# Mutating a minibinder against a host attachment protein

The surface this binder covers, on a host attachment protein from Gammaproteobacteria, runs along a stretch of strand and onto neighbouring helices and loops. It mixes acidic, basic and nonpolar side chains.

Target sequence: MEKTWIVVADSTHARIFYACNRVQPLTPVTELSFPEARLRTQDIYSDRPGRVFESADESRSAMEPPDVRDQQQHAFAREICEKLDAGRNQQKFAALMLVAPPAFLGAMRHSMNSQLGKMVEKNVQKNLVMEEESRIREYLFN

The minibinder has 63 residues and meets this surface with two helices and the loop between them.

Starting binder sequence: MPMSKQDRYDFKSFANQYKMYLKLKRDGPAPFFDVAHFRKNRRKMVRYFRRRHPRELRRLLAQ

Structures and outcomes alike are computed: a predicted interface score settles each comparison, with no assay behind it. Each round makes one mutation in the current lead, the best design so far, and is judged against that lead.

## Round 1: Q17->M

Q: What happens when binder Q17, in helix 1, becomes methionine?

A: Predicted affinity decreases, and Q17 stays. The glutamine lies against target E31 and hydrogen-bonds to target S33. Methionine has a similar length but no amide, so losing that bond is a plausible cause, although the mutant cannot be placed reliably.

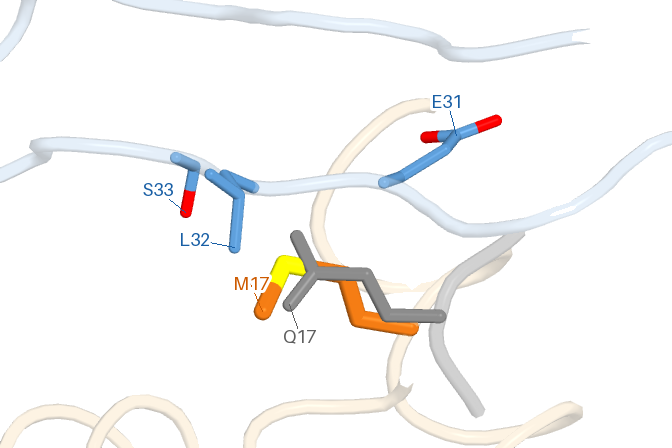
Q17->M is shown with the old side chain in gray, the new one in orange, and target E31, L32 and S33 in blue. Dashes in these pictures mark polar contacts in a single prediction; some don't hold up in repeat predictions, and the text doesn't count them.

## Round 2: S13->K

Q: How does lysine fare in place of binder S13, in helix 1?

A: It ranks far lower and is dropped. The small serine rests against target H13. A long, charged side chain may not fit there, but the model is too unsure of the new complex to show this.

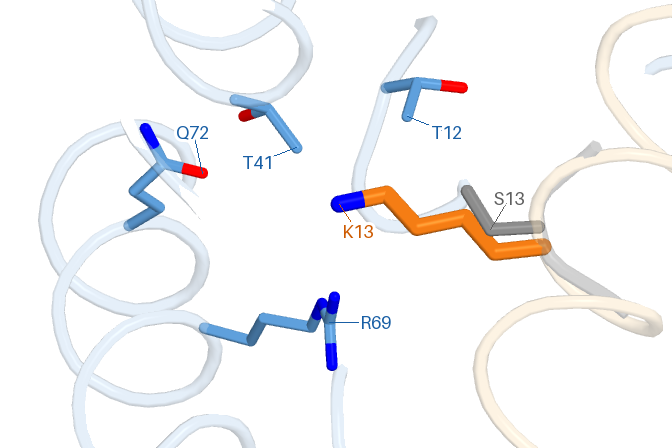
S13->K appears with target T12, T41, R69 and Q72, the old binder overlaid on the new pose.

## Round 3: F32->K

Q: What does lysine do in place of F32, in the binder's loop?

A: By the model, the mutant is far less likely to bind, so F32 remains. Its ring nestles among target W5, V29, A86, G87, Q90 and K92, while its backbone hydrogen-bonds to target T30. No dependable arrangement emerges with lysine, which probably cannot replace the ring's broad nonpolar surface.

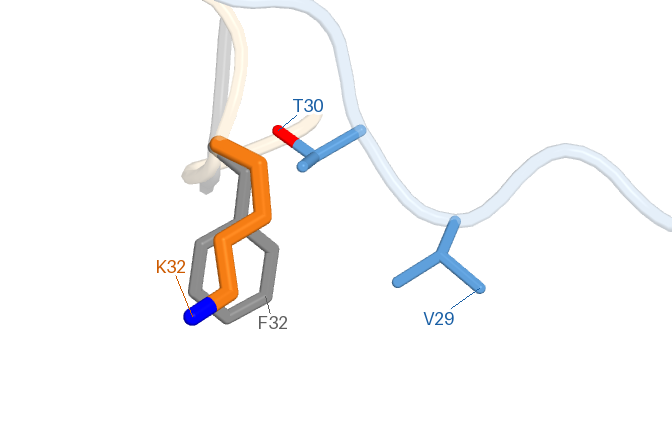
F32->K is drawn with target V29 and T30, the old binder superimposed on the new pose.

## Round 4: R52->H

Q: Does it matter if binder R52, in helix 2, becomes histidine?

A: The ranking is about the same, and the current lead stands. Arginine has no consistent partner here, and histidine only grazes target D43. Elsewhere, binder Y48 gains contact with target D43, binder Y9 stops packing against target D10, and binder K12 loses its hydrogen bond to the target M130 backbone.

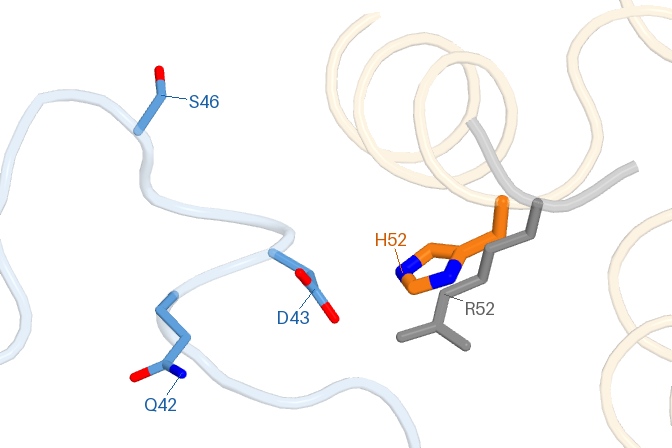
R52->H is shown with target Q42, D43 and S46.

## Round 5: D10->K

Q: What follows from reversing the charge of binder D10, in helix 1?

A: Predicted affinity decreases sharply, and the mutation is discarded. The aspartate hydrogen-bonds to target H13 and forms a salt bridge with target R38. Lysine would be expected to turn that attraction into repulsion, though its own contacts are uncertain.

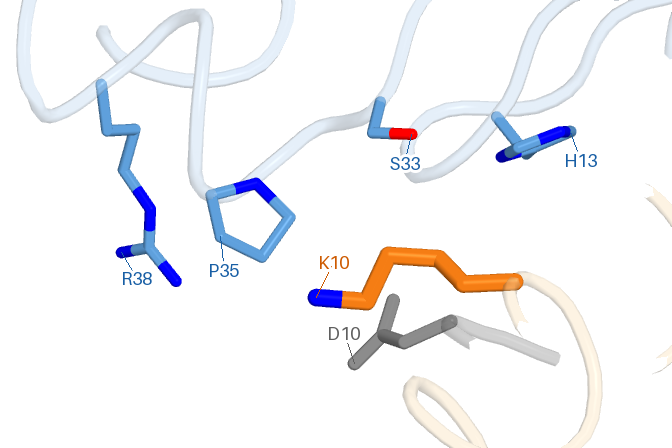
Binder D10->K appears with target H13, S33, P35 and R38.

## Round 6: M20->G

Q: What if binder M20, in helix 1, becomes glycine?

A: The variant is far inferior by the score, so M20 is retained. Methionine covers target T30 and E31. Glycine has no side chain to do so and also tends to loosen helices. Either effect could explain why the model finds no convincing placement.

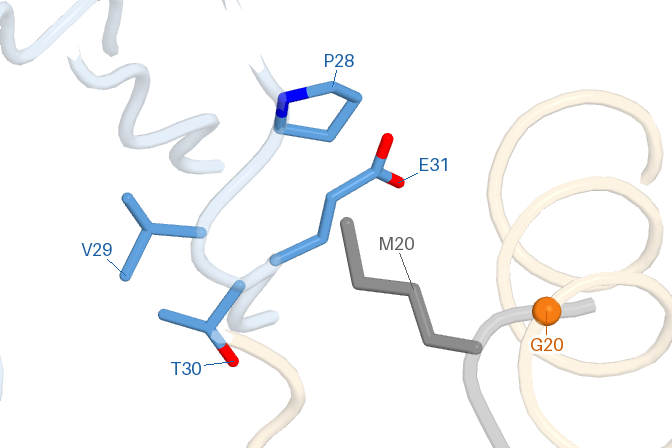
M20->G is shown with target P28, V29, T30 and E31.

## Round 7: N16->K

Q: How does the design respond to lysine at binder N16, in helix 1?

A: It ranks far lower, and the current lead is unchanged. Asparagine touches target E31 and hydrogen-bonds to it. Lysine could in principle pair with that glutamate, but the mutant has no trustworthy pose, and the contacts leave the drop unexplained.

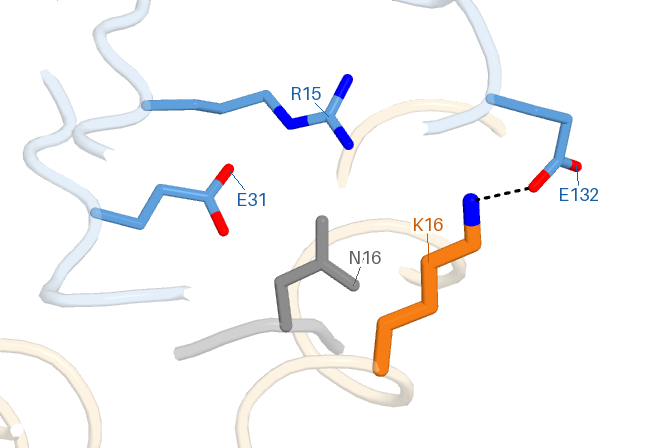
N16->K is drawn with target R15, E31 and E132.

## Round 8: Q17->L

Q: How does leucine compare with glutamine at binder position 17?

A: The leucine variant is less likely to bind, by the model, and is set aside. Its placement is uncertain, but like methionine it cannot reproduce the amide's hydrogen bond to target S33. Together, the two results suggest that nonpolar contact with target E31 is not enough.

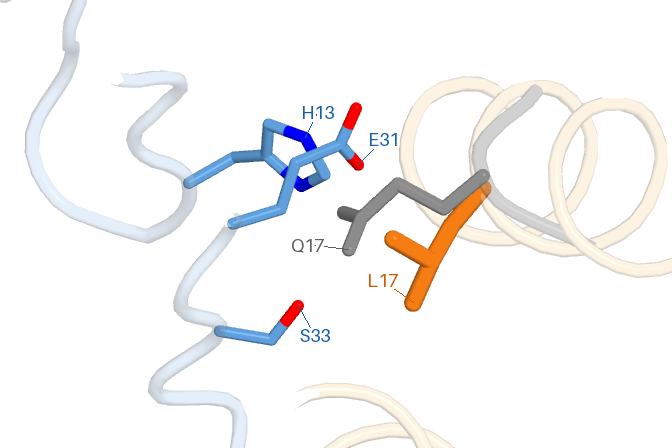
Q17->L appears with target H13, E31 and S33, the old binder overlaid on the new pose.

## Round 9: K44->R

Q: What comes of exchanging binder K44, in helix 2, for arginine?

A: Predicted affinity hardly moves, so the mutation is not adopted. Lysine lies against target E36 and makes a salt bridge with it. Arginine keeps both the charge and the bridge, which probably makes the two nearly interchangeable.

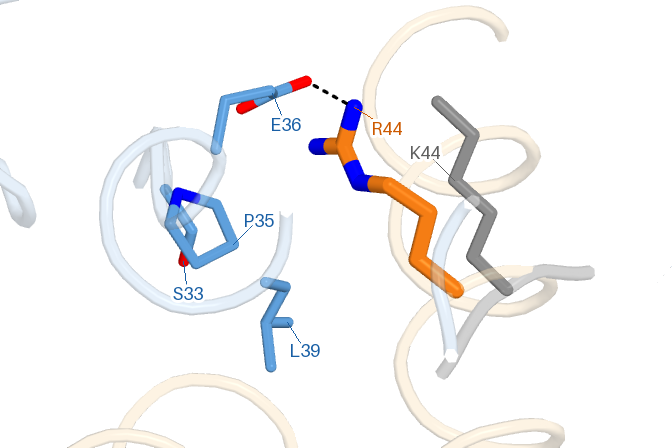
Binder K44->R is shown with target S33, P35, E36 and L39.

## Round 10: H37->A

Q: What happens when binder H37, in helix 2, is trimmed to alanine?

A: The two designs rank about level, and H37 stays. Histidine contacts target L32 and hydrogen-bonds to target E79 and the target S33 backbone, whereas alanine only brushes target T30, E31 and K83.

The binder also shifts. Its S13 gains a hydrogen bond to target H13 and contact with target M130, and its F32 reaches target Y18. Its Y9 leaves target V129, and its K12 loses polar links to target M130 and E132. The gains may offset the losses.

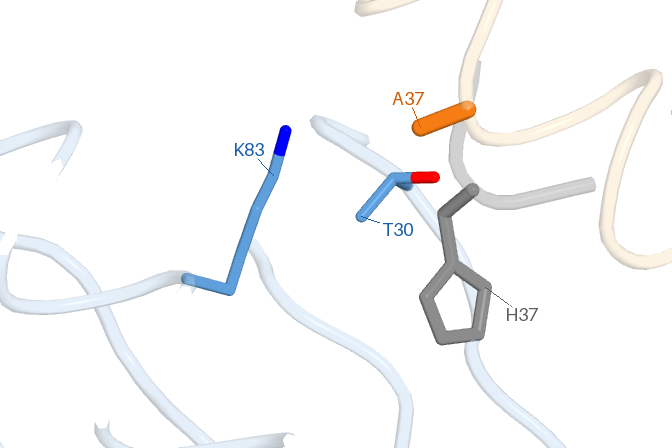
H37->A is drawn with target T30 and K83, the old binder superimposed on the new pose.

## Round 11: N41->D

Q: How does aspartate do in place of binder N41, in helix 2?

A: By the score it is far inferior, and it is not kept. Asparagine rests on target P35 and hydrogen-bonds to both the side chain and backbone of target S33. Aspartate has nearly the same shape but adds a charge and lacks the amide's hydrogen-bond donor. Either may be responsible, as no reliable pose settles the matter.

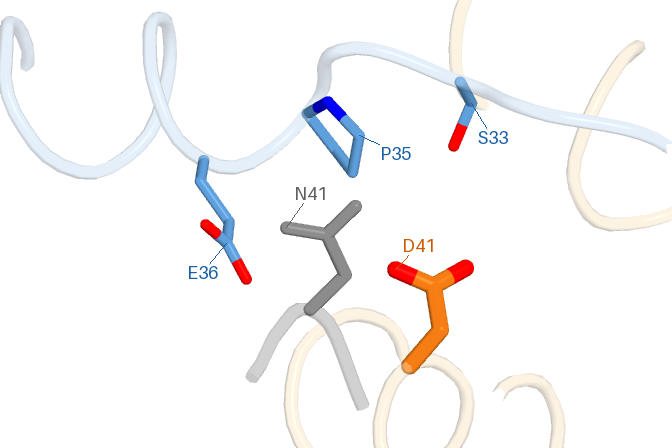
N41->D appears with target S33, P35 and E36.

## Round 12: Y9->Q

Q: What is the effect of replacing binder Y9, in helix 1, with glutamine?

A: Predicted affinity increases greatly, and this variant becomes the current lead. Tyrosine hydrogen-bonds to target D10 and N127 and presses against target D10, H13, R38, V129 and M130. Glutamine keeps only the M130 contact. Lost contacts do not explain a gain; perhaps the bulky ring keeps the rest of the helix from seating comfortably.

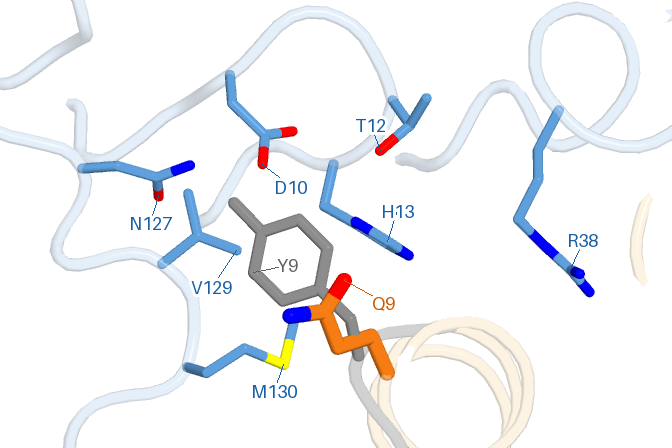
Y9->Q is shown with target D10, T12, H13, R38, N127, V129 and M130.

## Round 13: D34->R

Q: What does arginine do in place of D34, in the binder's loop?

A: The model makes this variant far less likely to bind, so D34 remains. Although the aspartate sits near the like-charged target E79, it leans on target K83 and forms a salt bridge with it. Arginine's contacts are unresolved, but the result suggests that pairing with K83 matters more than easing repulsion from E79.

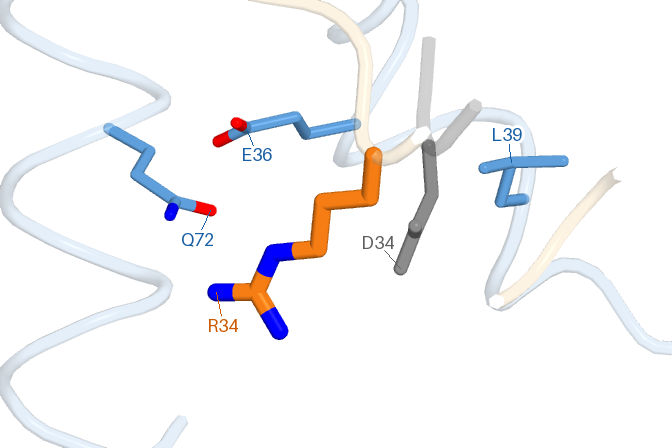
D34->R appears with target E36, L39 and Q72, the old binder overlaid on the new pose.

## Round 14: M20->H

Q: How does histidine compare with methionine at binder position 20?

A: It ranks far lower and is dropped. The model cannot settle on a complex for it. A rigid, polar ring probably covers target T30 and E31 less well than a flexible, nonpolar chain. Taken with glycine, this suggests that both size and character matter.

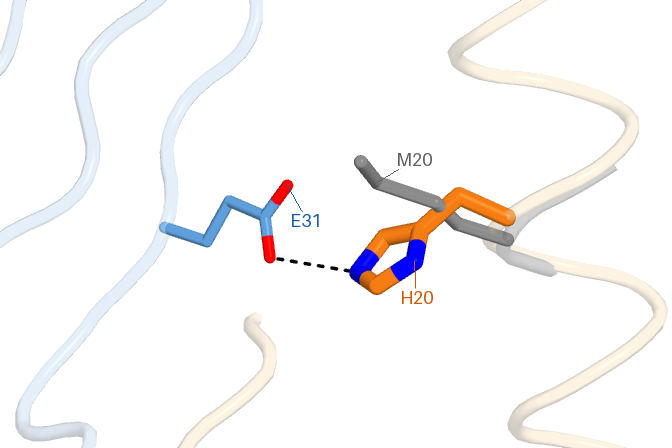
M20->H is drawn with target E31, the old binder superimposed on the new pose.

## Round 15: K44->I

Q: What if binder K44 becomes isoleucine?

A: The mutant is superior by the score and becomes the current lead, carrying Y9->Q with it. Isoleucine gives up the salt bridge to target E36 but still lies against that residue, and binder K12 gains contact with target M130. The bridge thus appears dispensable, and a compact nonpolar side chain may fit better than lysine or arginine.

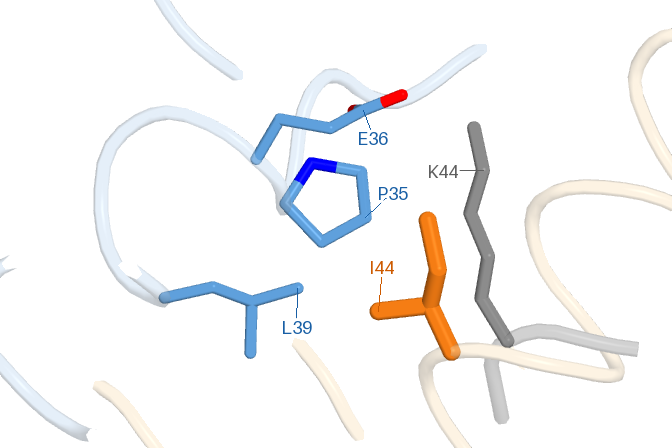
Binder K44->I is shown with target P35, E36 and L39.

## Round 16: N16->R

Q: How does arginine fare in place of binder N16?

A: Predicted affinity increases, and N16->R joins the current lead. Asparagine's hydrogen bond to target E31 gives way to a salt bridge, and arginine lies against both E31 and the like-charged target R15. Binder K12 loses its contact with target M130.

Arginine's flat guanidinium group can stack on another arginine, which may distinguish it from lysine. However, lysine was tried in an earlier lead, so the comparison is indirect.

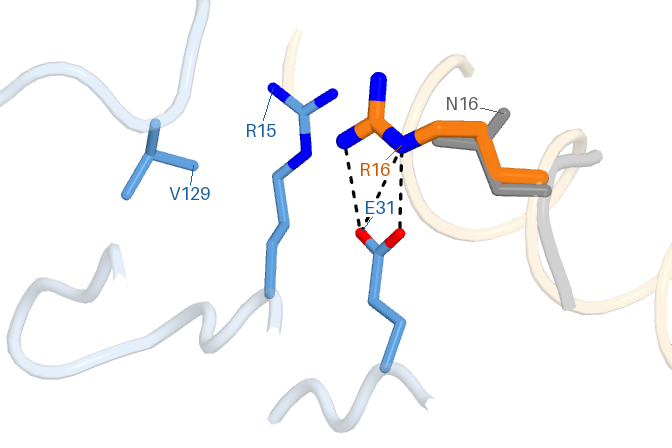
N16->R appears with target R15, E31 and V129.

## Round 17: R16->A

Q: What happens when binder R16 is shortened to alanine?

A: The design ranks lower, so R16 is retained. Alanine scarcely reaches target E31, losing the salt bridge and the contact with target R15. Binder K12 gains a hydrogen bond to the target M130 backbone, apparently too little to compensate.

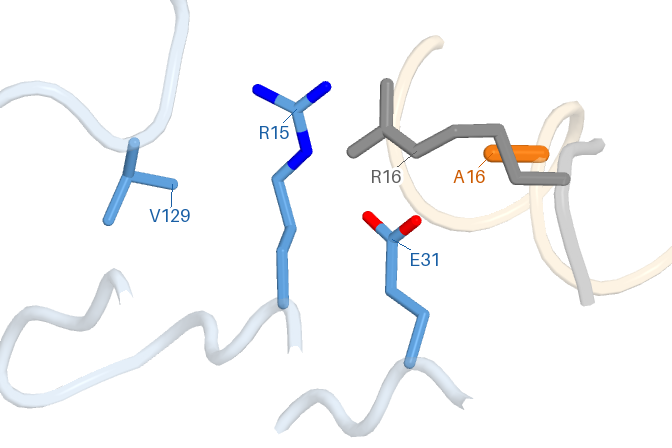
R16->A is drawn with target R15, E31 and V129.

## Round 18: R52->H

Q: What does histidine at binder position 52 do in the current lead?

A: By the model, binding is about as likely as before, and R52 stays. In this design arginine forms a salt bridge with target D43, which histidine only skims. That bridge therefore seems to contribute little.

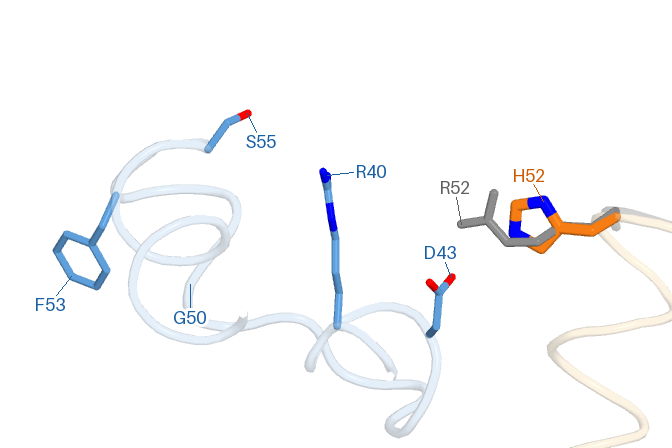
R52->H is shown with target R40, D43, G50, F53 and S55.

## The design with Y9->Q, N16->R and K44->I

The best design overall carries these three mutations. It ranks far higher than the start, and its interface is predicted with confidence.

Final binder sequence: MPMSKQDRQDFKSFARQYKMYLKLKRDGPAPFFDVAHFRKNRRIMVRYFRRRHPRELRRLLAQ

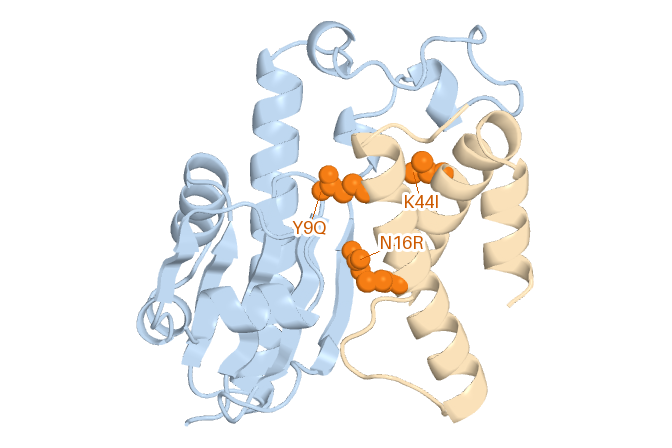
The whole final complex shows the target in pale blue and the binder in pale orange, with the side chains from Y9->Q, N16->R and K44->I as orange spheres.

## What this target wants from a binder

In binder helix 1, the predictions favor an acid at position 10 for target H13 and R38, and a small residue at 13. Around target E31, they favor arginine at 16, methionine at 20, and a glutamine at 17 that also hydrogen-bonds to target S33. At binder position 9, glutamine is strongly preferred to tyrosine despite touching less of the target.

In the binder's loop, they favor phenylalanine at 32 for the patch around target W5 and V29, and an acid at 34 opposite target K83. In helix 2, they favor asparagine at 41 for target S33 and isoleucine at 44 against target E36. Binder positions 37 and 52 tolerate the replacements tried.

The predictions argue against positive charge at binder positions 10 and 34, lysine at 13, 16 or 32, nonpolar replacements at 17, glycine or histidine at 20, and aspartate at 41.